Mutations in a nanobody against a Bacteroidia protein

The target was the type I restriction enzyme R protein N-terminal domain-containing protein from Bacteroidia.

Target sequence: MQALKLPPFDARVKEEKGKKHIFDIIRKKFVVLTPEEWVRQHFIHFMLAAKYPASLMAVERMVVVNGLRQRADIVLYNRQGKPALIVECKAPEVPVNNTTLAQAARYNIPLQVDYLVVTNGMDNYCILLDKTGQNHQVIGQMPDFETINGKTV

Starting nanobody, numbered sequentially rather than by an antibody scheme: QVQLVESGGGSVQAGGSLRLSCAASGQPLILLTMGWFRQAPGKEREGVAALKMLYGSTYYADSVKGRFTVSLDNAKNTVYLQMNSLKPEDTALYYCAAANRSSGRVLDPSIYAYWGQGTQVTVSA

Folding the sequences together gives this model.
């Protein structure tokens, strides 16, 4: 698998029926290891290392927000049980450029989830979306969980 | 970090046209707000035009409406300012700028974090 620009983690990999599988610590099962799954697993562990609660993360979950149903690669819920951050994962060879970012943003803006992350494991963008769907802010680093949860000191 | 390089400045007679370019590197433009600003000798820097890239929204100062057009070339990661019907009053150093946010007054220089070095536009009578 390609080396990514995300922190390494101790991946559990096995081969089954001629295909590599990787253990997903959130879904608690082995899944087929694809280039996109490699990015997804790296980002899950990056979020855990940043102290995002595992119990509030879901992987490849159908998210229902604002009357819309979308499958999210990774979703982080806040303590009120609402989706607060979505991660869109791409294979490393898929460029994160004007086209791919526009597609991801336009797809996720109607959900009105506060944060959108787009990553291919080499480039990562975190975007704070506003409630109007007409404004956003690019954030230089992942926010801490308390910021996402809306509790400020 | 975003790096911005302006080009296309020069001298023209009144009534002429110029097209300024702003090439961006460091990150994709689509998430940025791009602005064009100008500063004439002895004057404060003023907003000329802006584009919220993701939404396609354009904004113009009253003094340039109908004469200037801002546009994007996604493939080249480049923003353009087409300046038509130029007047001597348009003589200034023109700056390209970028903001990591799309809220606020987009013709206000204070929201912009990244600036080019400027390109001179001179309009003779």
């Amino acid at each position: 698998m390609q080396a990514l620009k995300l922190p390494p983690f101790d991946a559990r990999v096995k081969e089954e029926k001629g295909k590599k599988h990787i253990f997903d610590i959130i879904r608690k099962k082995f899944v087929v290891l694809t280039p996109e799954e490699w990015v997804r697993q790296h980002f899950i562990h990056f979020m855990l290392a940043a102290k995002y609660p595992a119990s509030l993360m879901a992987v490849e979950r159908m998210v229902v927000v604002n009357g819309l149903r979308q499958r999210a690669d990774i979703v982080l819920y806040n303590r009120q049980g609402k989706p607060a951050l979505i991660v869109e994962c791409k294979a490393p060879e898929v460029p994160v450029n004007n086209t791919t970012l526009a597609q991801a943003a336009r797809y996720n803006i109607p959900l009105q989830v506060d944060y959108l992350v787009v990553t291919n494991g080499m480039d990562n963008y975190c975007i704070l979306l506003d409630k109007t769907g007409q404004n956003h802010q690019v954030i230089g680093q992942m926010p801490d969980f308390e910021t996402i949860n809306g509790k400020t000191v | 970090q975003v790096q911005l390089v302006e080009s296309g400045g020069g001298s023209v007679q009144a009534g002429g046209s110029l097209r300024l370019s702003c090439a961006a590197s460091g990150q994709p433009l689509i998430l940025l707000t791009m602005g064009w600003f100008r500063q004439a000798p002895g004057k404060e820097r003023e907003g000329v035009a802006a584009l919220k890239m993701l939404y396609g929204s354009t904004y113009y100062a009253d003094s340039v409406k109908g004469r200037f057009t801002v546009s994007l070339d996604n493939a080249k990661n480049t923003v353009y300012l087409q300046m038509n019907s130029l007047k001597p009053e348009d003589t200034a150093l023109y700056y390209c700028a970028a903001a990591n946010r799309s809220s606020g007054r987009v013709l206000d220089p204070s929201i912009y974090a990244y600036w080019g070095q400027g390109t001179q536009v001179t309009v003779s009578a």

None of these binders was made or tested, and all structures and binding effects are predictions.

Design 1. The first variant assessed was L29I+G56D, and its predicted binding was stronger than that of the starting nanobody. Position 29, in CDR1, hydrogen-bonded to target N98 through its backbone with either side chain. In CDR2, G56 had made no consistent contact, whereas D56 formed a salt bridge with target R106. That charge pair seemed the likelier source of the gain, although the mutations were not separated. This design became the baseline.

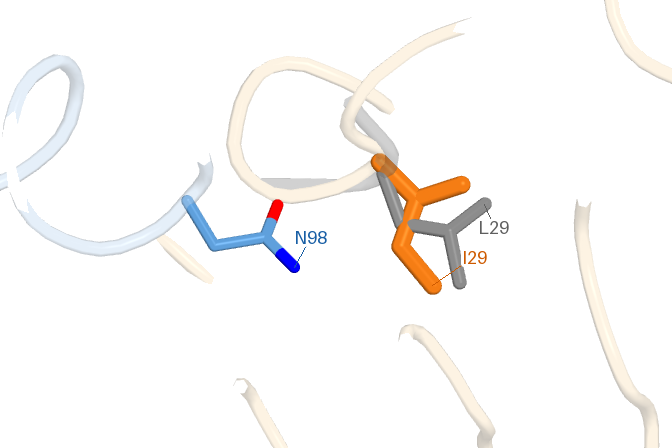
L29I beside target N98, with the old side chain in gray, the new one in orange and the target in blue. Here and below, any dashes link polar atoms that lie close in one sampled model; only those that persist from model to model count as bonds in the text.

Design 2. Between the baseline and L54Q+S103N, the better predicted binder was the baseline, by far. The variant could not be placed reliably on the target. Binder L54 had rested against target A102, A105, I109 and H136, and S103, in CDR3, against target N135. A polar amide may have been a poor match for the largely nonpolar patch under the leucine.

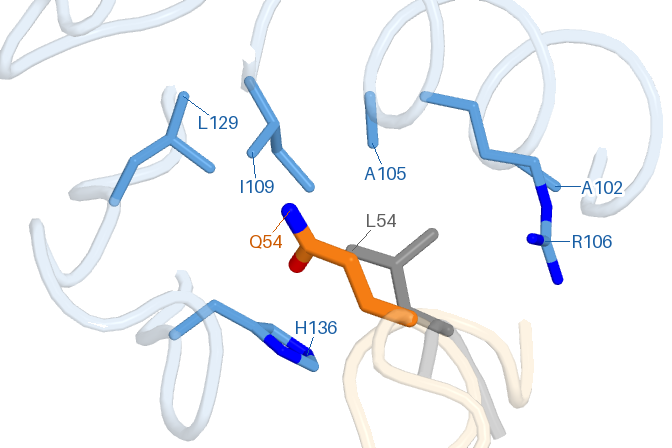
L54Q among target A102, A105, R106, I109 and H136.

Design 3. In the modelled complex, N100M+S102N bound about as favorably as the baseline. These CDR3 positions paired their backbones with target V138 and H136, respectively, and continued to do so. M100 packed against target V138, while N102 touched target N135 without the serine's hydrogen bond to it. Main-chain pairing needs no particular side chain, which may explain the tolerance. Neither mutation was kept.

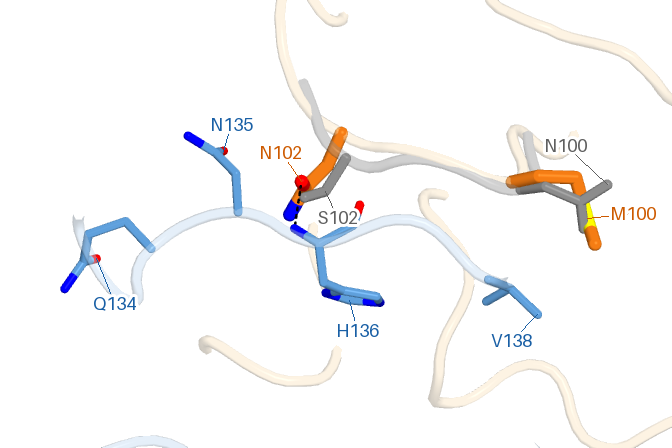
N100M+S102N along target Q134, N135, H136 and V138.

Design 4. M53A+S102G yielded a binder predicted to grip the target more firmly than the baseline. A53 retained the backbone hydrogen bond to target R106, and G102 stayed paired with target H136 but gave up the serine's side-chain bonds. Binder Y55 gained contact with target G133, S103 exchanged packing on target N135 for a backbone hydrogen bond, and binder P28 lost contact with target N97 and N98. These mixed changes did not clearly explain the gain. Both mutations entered the baseline.

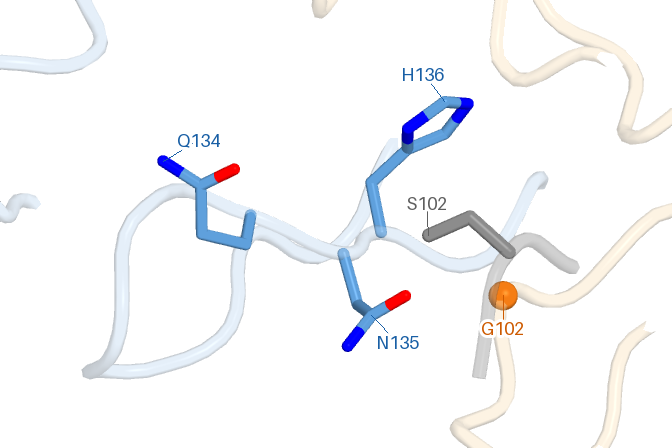
S102G beside target Q134, N135 and H136.

Design 5. The computed effect of Q27Y+S103H, judged against the baseline, was roughly neutral. In CDR1, Q27 had only grazed target Y125 and V138, and the tyrosine packed against them. H103 hydrogen-bonded to target D130 and lay against target N135. However, binder G102 lost its backbone pairing with target H136, perhaps offsetting the additions. The baseline stayed as it was.

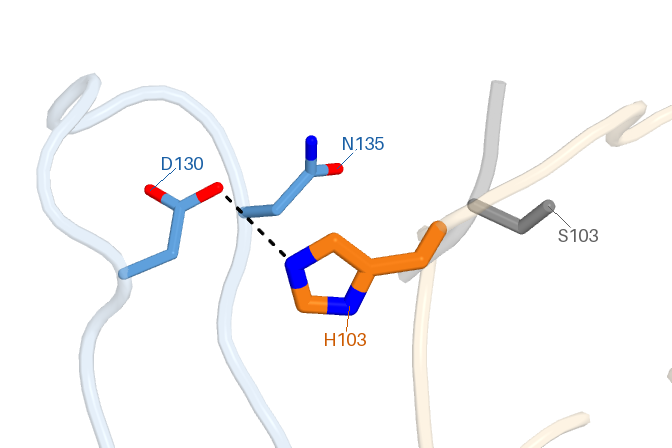
S103H near target D130 and N135.

Design 6. L31Q+Y55W+N100D+S103R was expected to make a much looser binder than the baseline, and no dependable binding mode emerged. Binder L31 had sat against the hydrophobic target residues L101, Y125 and I127. Binder Y55 had covered target I109 and G133 through H136, hydrogen-bonding to N135 and H136. Glutamine is more polar than leucine, and tryptophan is bulkier than tyrosine and lacks its hydroxyl, but no one mutation could be blamed.

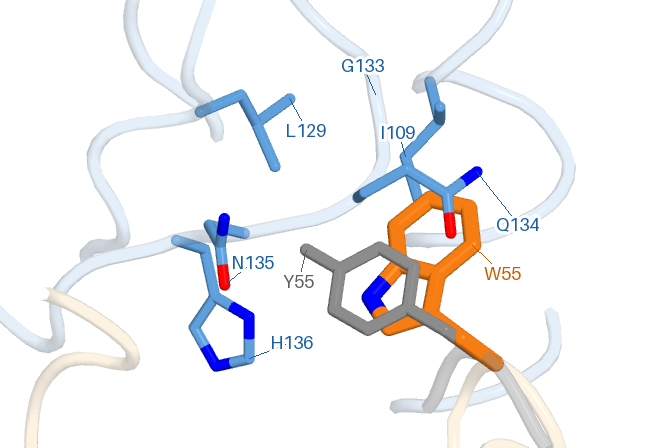
Y55W, overlaid on the baseline pose, with target I109, L129 and G133 through H136.

Design 7. The next variant was L54W+Y55L, whose predicted binding was far weaker than the baseline's. Its position on the target was uncertain. A large indole may have fitted poorly where binder L54 had met target A102, A105 and H136, while leucine at binder position 55 offered neither the tyrosine's flat ring nor its hydrogen-bonding group.

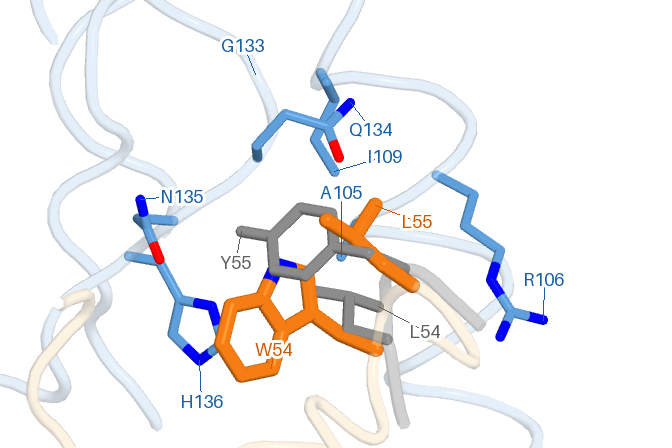
L54W+Y55L, overlaid on the baseline pose, with target A105, R106, I109, N135 and H136.

Design 8. Of the baseline and L54I+D56R+N100F+S103K, the baseline was predicted to bind much better. The variant gave no trustworthy complex. D56R replaced the salt-bridge partner of target R106 with a like charge, so repulsion was a plausible cause. The altered branching at binder position 54 and the larger CDR3 side chains near target V138 and N135 could also have contributed.

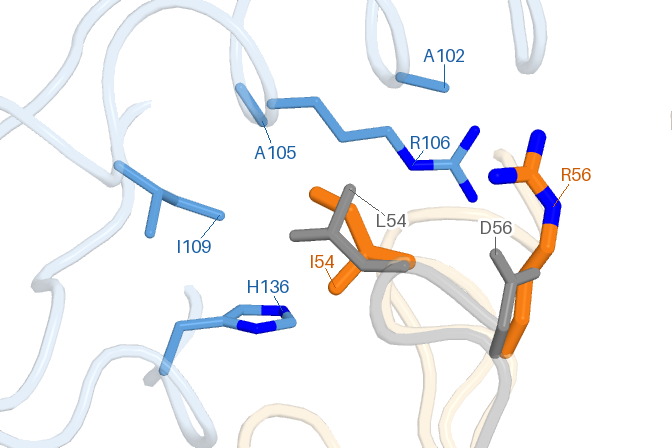
L54I+D56R, overlaid on the baseline pose, with target A102, A105, R106, I109 and H136.

Design 9. In simulations, P28I+A53L+N100G+G102S bound far less favorably than the baseline. I28 kept the proline's contacts with target L101 and Y125 and added N97 and N98, and binder S102 recovered its side-chain hydrogen bonds. But L53 lost the backbone bond to target R106, and G100 lost the pairing and packing with target V138, leaving only glancing contact. Those losses, perhaps with greater loop flexibility from removing a proline, may have outweighed the additions.

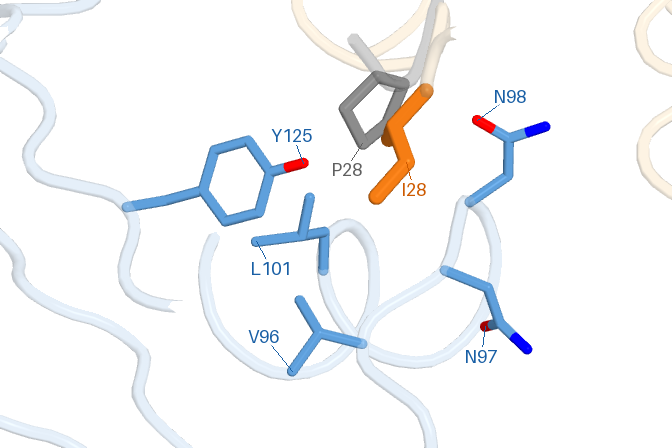
P28I beside target V96, N97, N98, L101 and Y125.

Design 10. A53Q+Y55K+N100L+R101N gave a binder expected to hold the target much less firmly than the baseline, with no well-defined placement. Lysine probably could not reproduce the ring packing and hydrogen bonds of binder Y55 around target N135 and H136. The other mutations altered residues that had contacted target R106, V138 and Q137, so the cause remained unresolved.

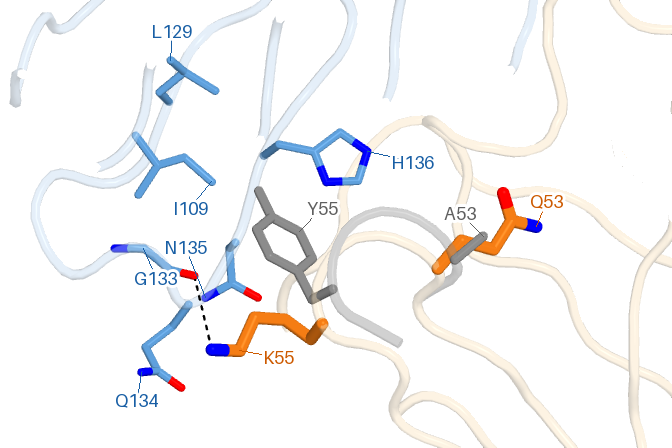
A53Q+Y55K with target I109, L129 and G133 through H136.

Design 11. The predicted effect of Q27D+I30P+Y55D+S103T was a large reduction in binding from the baseline, and the complex was too uncertain to interpret. Binder I30 had packed against target N98, L101 and A102, with a backbone hydrogen bond to N98. Proline lacks an amide hydrogen and restricts the main chain, so it may have disturbed this arrangement. Y55D also put a small charged group in place of a broadly packed ring.

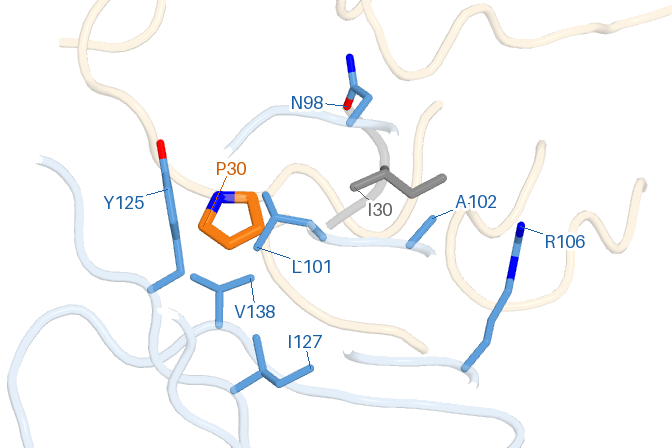
I30P, overlaid on the baseline pose, with target N98, L101, A102 and Y125.

Design 12. N100L+S103P was predicted to leave binding neither appreciably tighter nor looser than the baseline's. L100 preserved the backbone pairing and packing with target V138, much as methionine had in design 3. P103 lost the backbone hydrogen bond to target N135, and binder L54 lost contact with target A102, apparently at little net cost. The mutations were not carried forward.

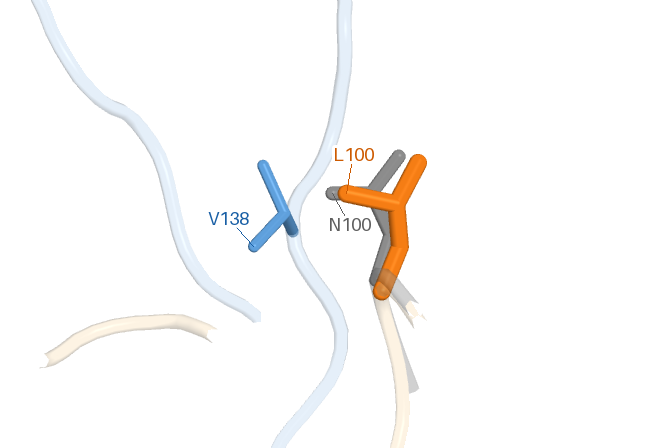
N100L against target V138.

Design 13. For L31R+G102L, computed binding was far weaker than the baseline's, and no convincing orientation was found. Arginine brought a charge to the position facing target L101, Y125 and I127, where burying it would probably be costly. Leucine at binder position 102 might also have crowded the backbone pairing with target H136.

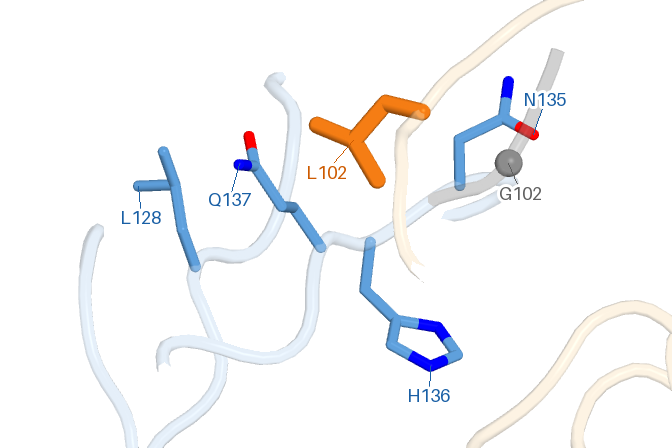
G102L, overlaid on the baseline pose, with target L128, N135, H136 and Q137.

Design 14. Between I29L+L31Q and the baseline, the predictions strongly favored the baseline. The variant had no reliable binding geometry. Since I29L only restored the starting residue, which had made the same backbone bond to target N98, suspicion fell on L31Q. The likely problem was again a polar side chain facing target L101, Y125 and I127.

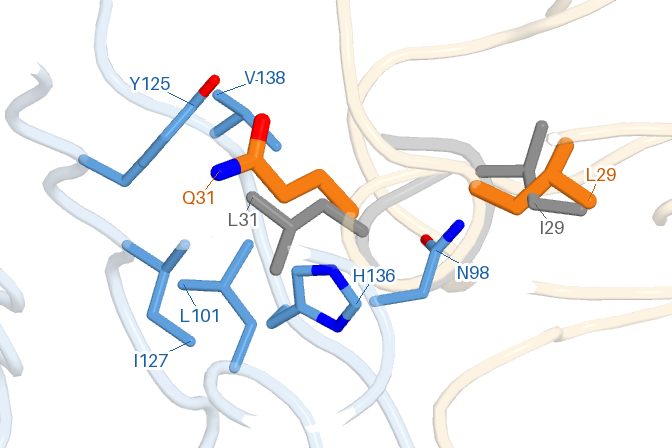
I29L+L31Q, overlaid on the baseline pose, with target N98, L101, Y125 and I127.

Design 15. In the modelled complex, Q27Y+G102S+S103H+I111R bound more favorably than the baseline. Y27 packed against target Y125 and V138, and H103 against target N135 and H136. S102 kept the backbone pairing with target H136 and added hydrogen bonds to target N135 and the H136 backbone. Binder position 111 made no consistent contact before or after, and L54 lost contact with target A102. Because Q27Y+S103H had been neutral in design 5, the gain appeared to require G102S, I111R or both, with the contacts pointing toward the serine. This design became the baseline.

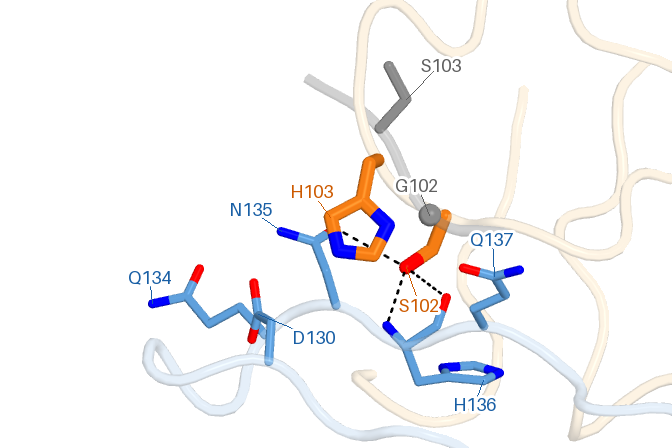
G102S+S103H with target D130 and Q134 through Q137.

Design 16. I29Q+K52Y+Y55L+N100V produced a binder with a far weaker predicted grip than the baseline and no credible docked arrangement. K52Y removed the lysine that had hydrogen-bonded to target N135, and Y55L removed the ring lying along the same target segment. Together they may have loosened CDR2, although effects from the mutations facing target N98 and V138 could not be excluded.

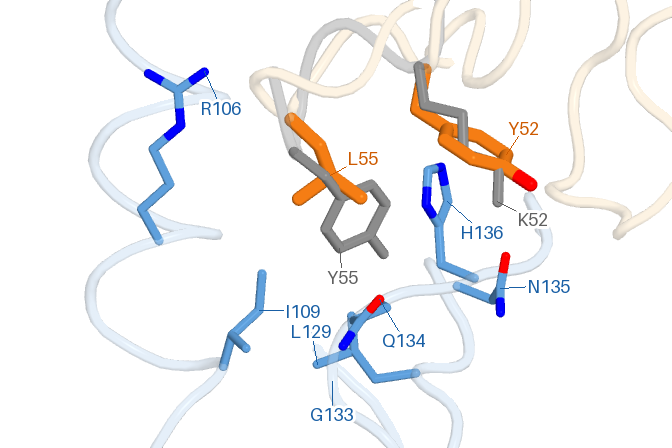
K52Y+Y55L, overlaid on the baseline pose, with target R106, I109 and G133 through H136.

Design 17. Judged against the baseline, the computed effect of L54F+R101N was a large reduction in binding. F54 kept the packing on target A105, I109 and H136 and also reached I127 and L129, but target R106 lost its hydrogen bonds to the backbone of binder positions 53 and 54 and its salt bridge with D56. N101 lost the arginine's contact with target Q137 and only brushed H136, while target V138 packed with binder L31 instead of Y27. The larger ring may have shifted CDR2, gaining nonpolar contact at the expense of polar bonds.

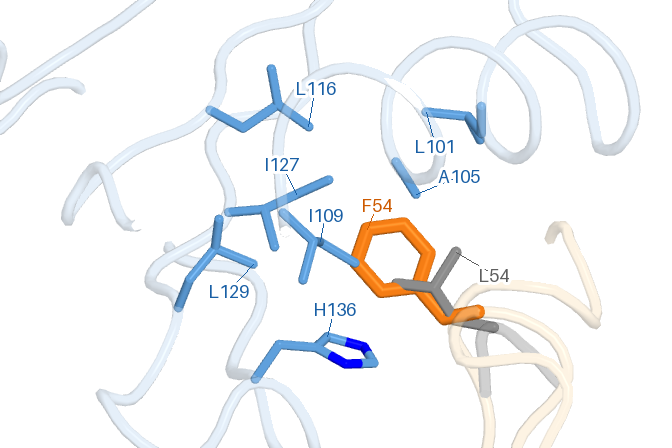
L54F among target A105, I109, I127, L129 and H136.

The best design overall was design 15, which differed from the start by Q27Y+L29I+M53A+G56D+S103H+I111R. It was predicted to bind far better than the starting nanobody, and its interface was modelled with confidence.

Final sequence: QVQLVESGGGSVQAGGSLRLSCAASGYPIILLTMGWFRQAPGKEREGVAALKALYDSTYYADSVKGRFTVSLDNAKNTVYLQMNSLKPEDTALYYCAAANRSHGRVLDPSRYAYWGQGTQVTVSA

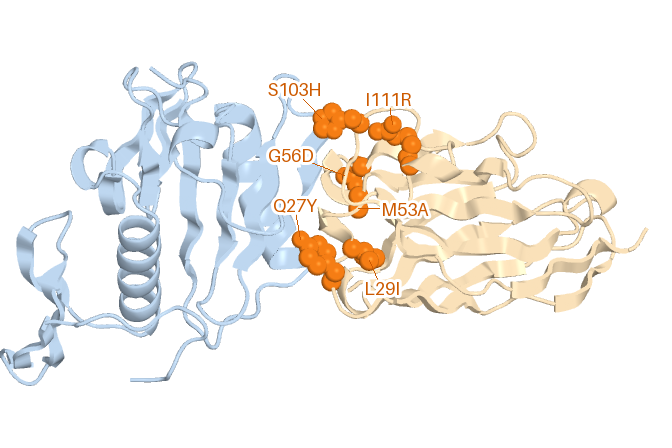
The whole final complex, with the target in pale blue, the binder in pale orange and the side chains that differ from the start as orange spheres.

Against this target, the predictions favored a binder with aliphatic side chains at positions 30, 31 and 54 and tyrosine at 55. I30 and L31 covered the surface around target L101, Y125 and I127, L54 met target A105 and I109, and Y55 combined packing with hydrogen bonds at target N135 and H136. Every design that replaced L31, L54 or Y55 fared much worse, although each carried other mutations too.

Around that core, the predictions favored an acidic residue at binder position 56 opposite target R106, lysine retained at 52 for target N135, and intact backbone bonds from CDR1 to target N98 and from CDR3 to target H136 and V138. Binder position 100 accepted asparagine, methionine or leucine, and the improved designs had a small serine or glycine at 102. Binder Y27 and H103 added packing but were favored only alongside S102 and R111. The changes to avoid appeared to be polar or charged residues at binder position 31, polar or bulkier ones at 54, loss of the tyrosine at 55, a positive charge at 56, and extra packing that came at the cost of the bonds to target R106 or V138.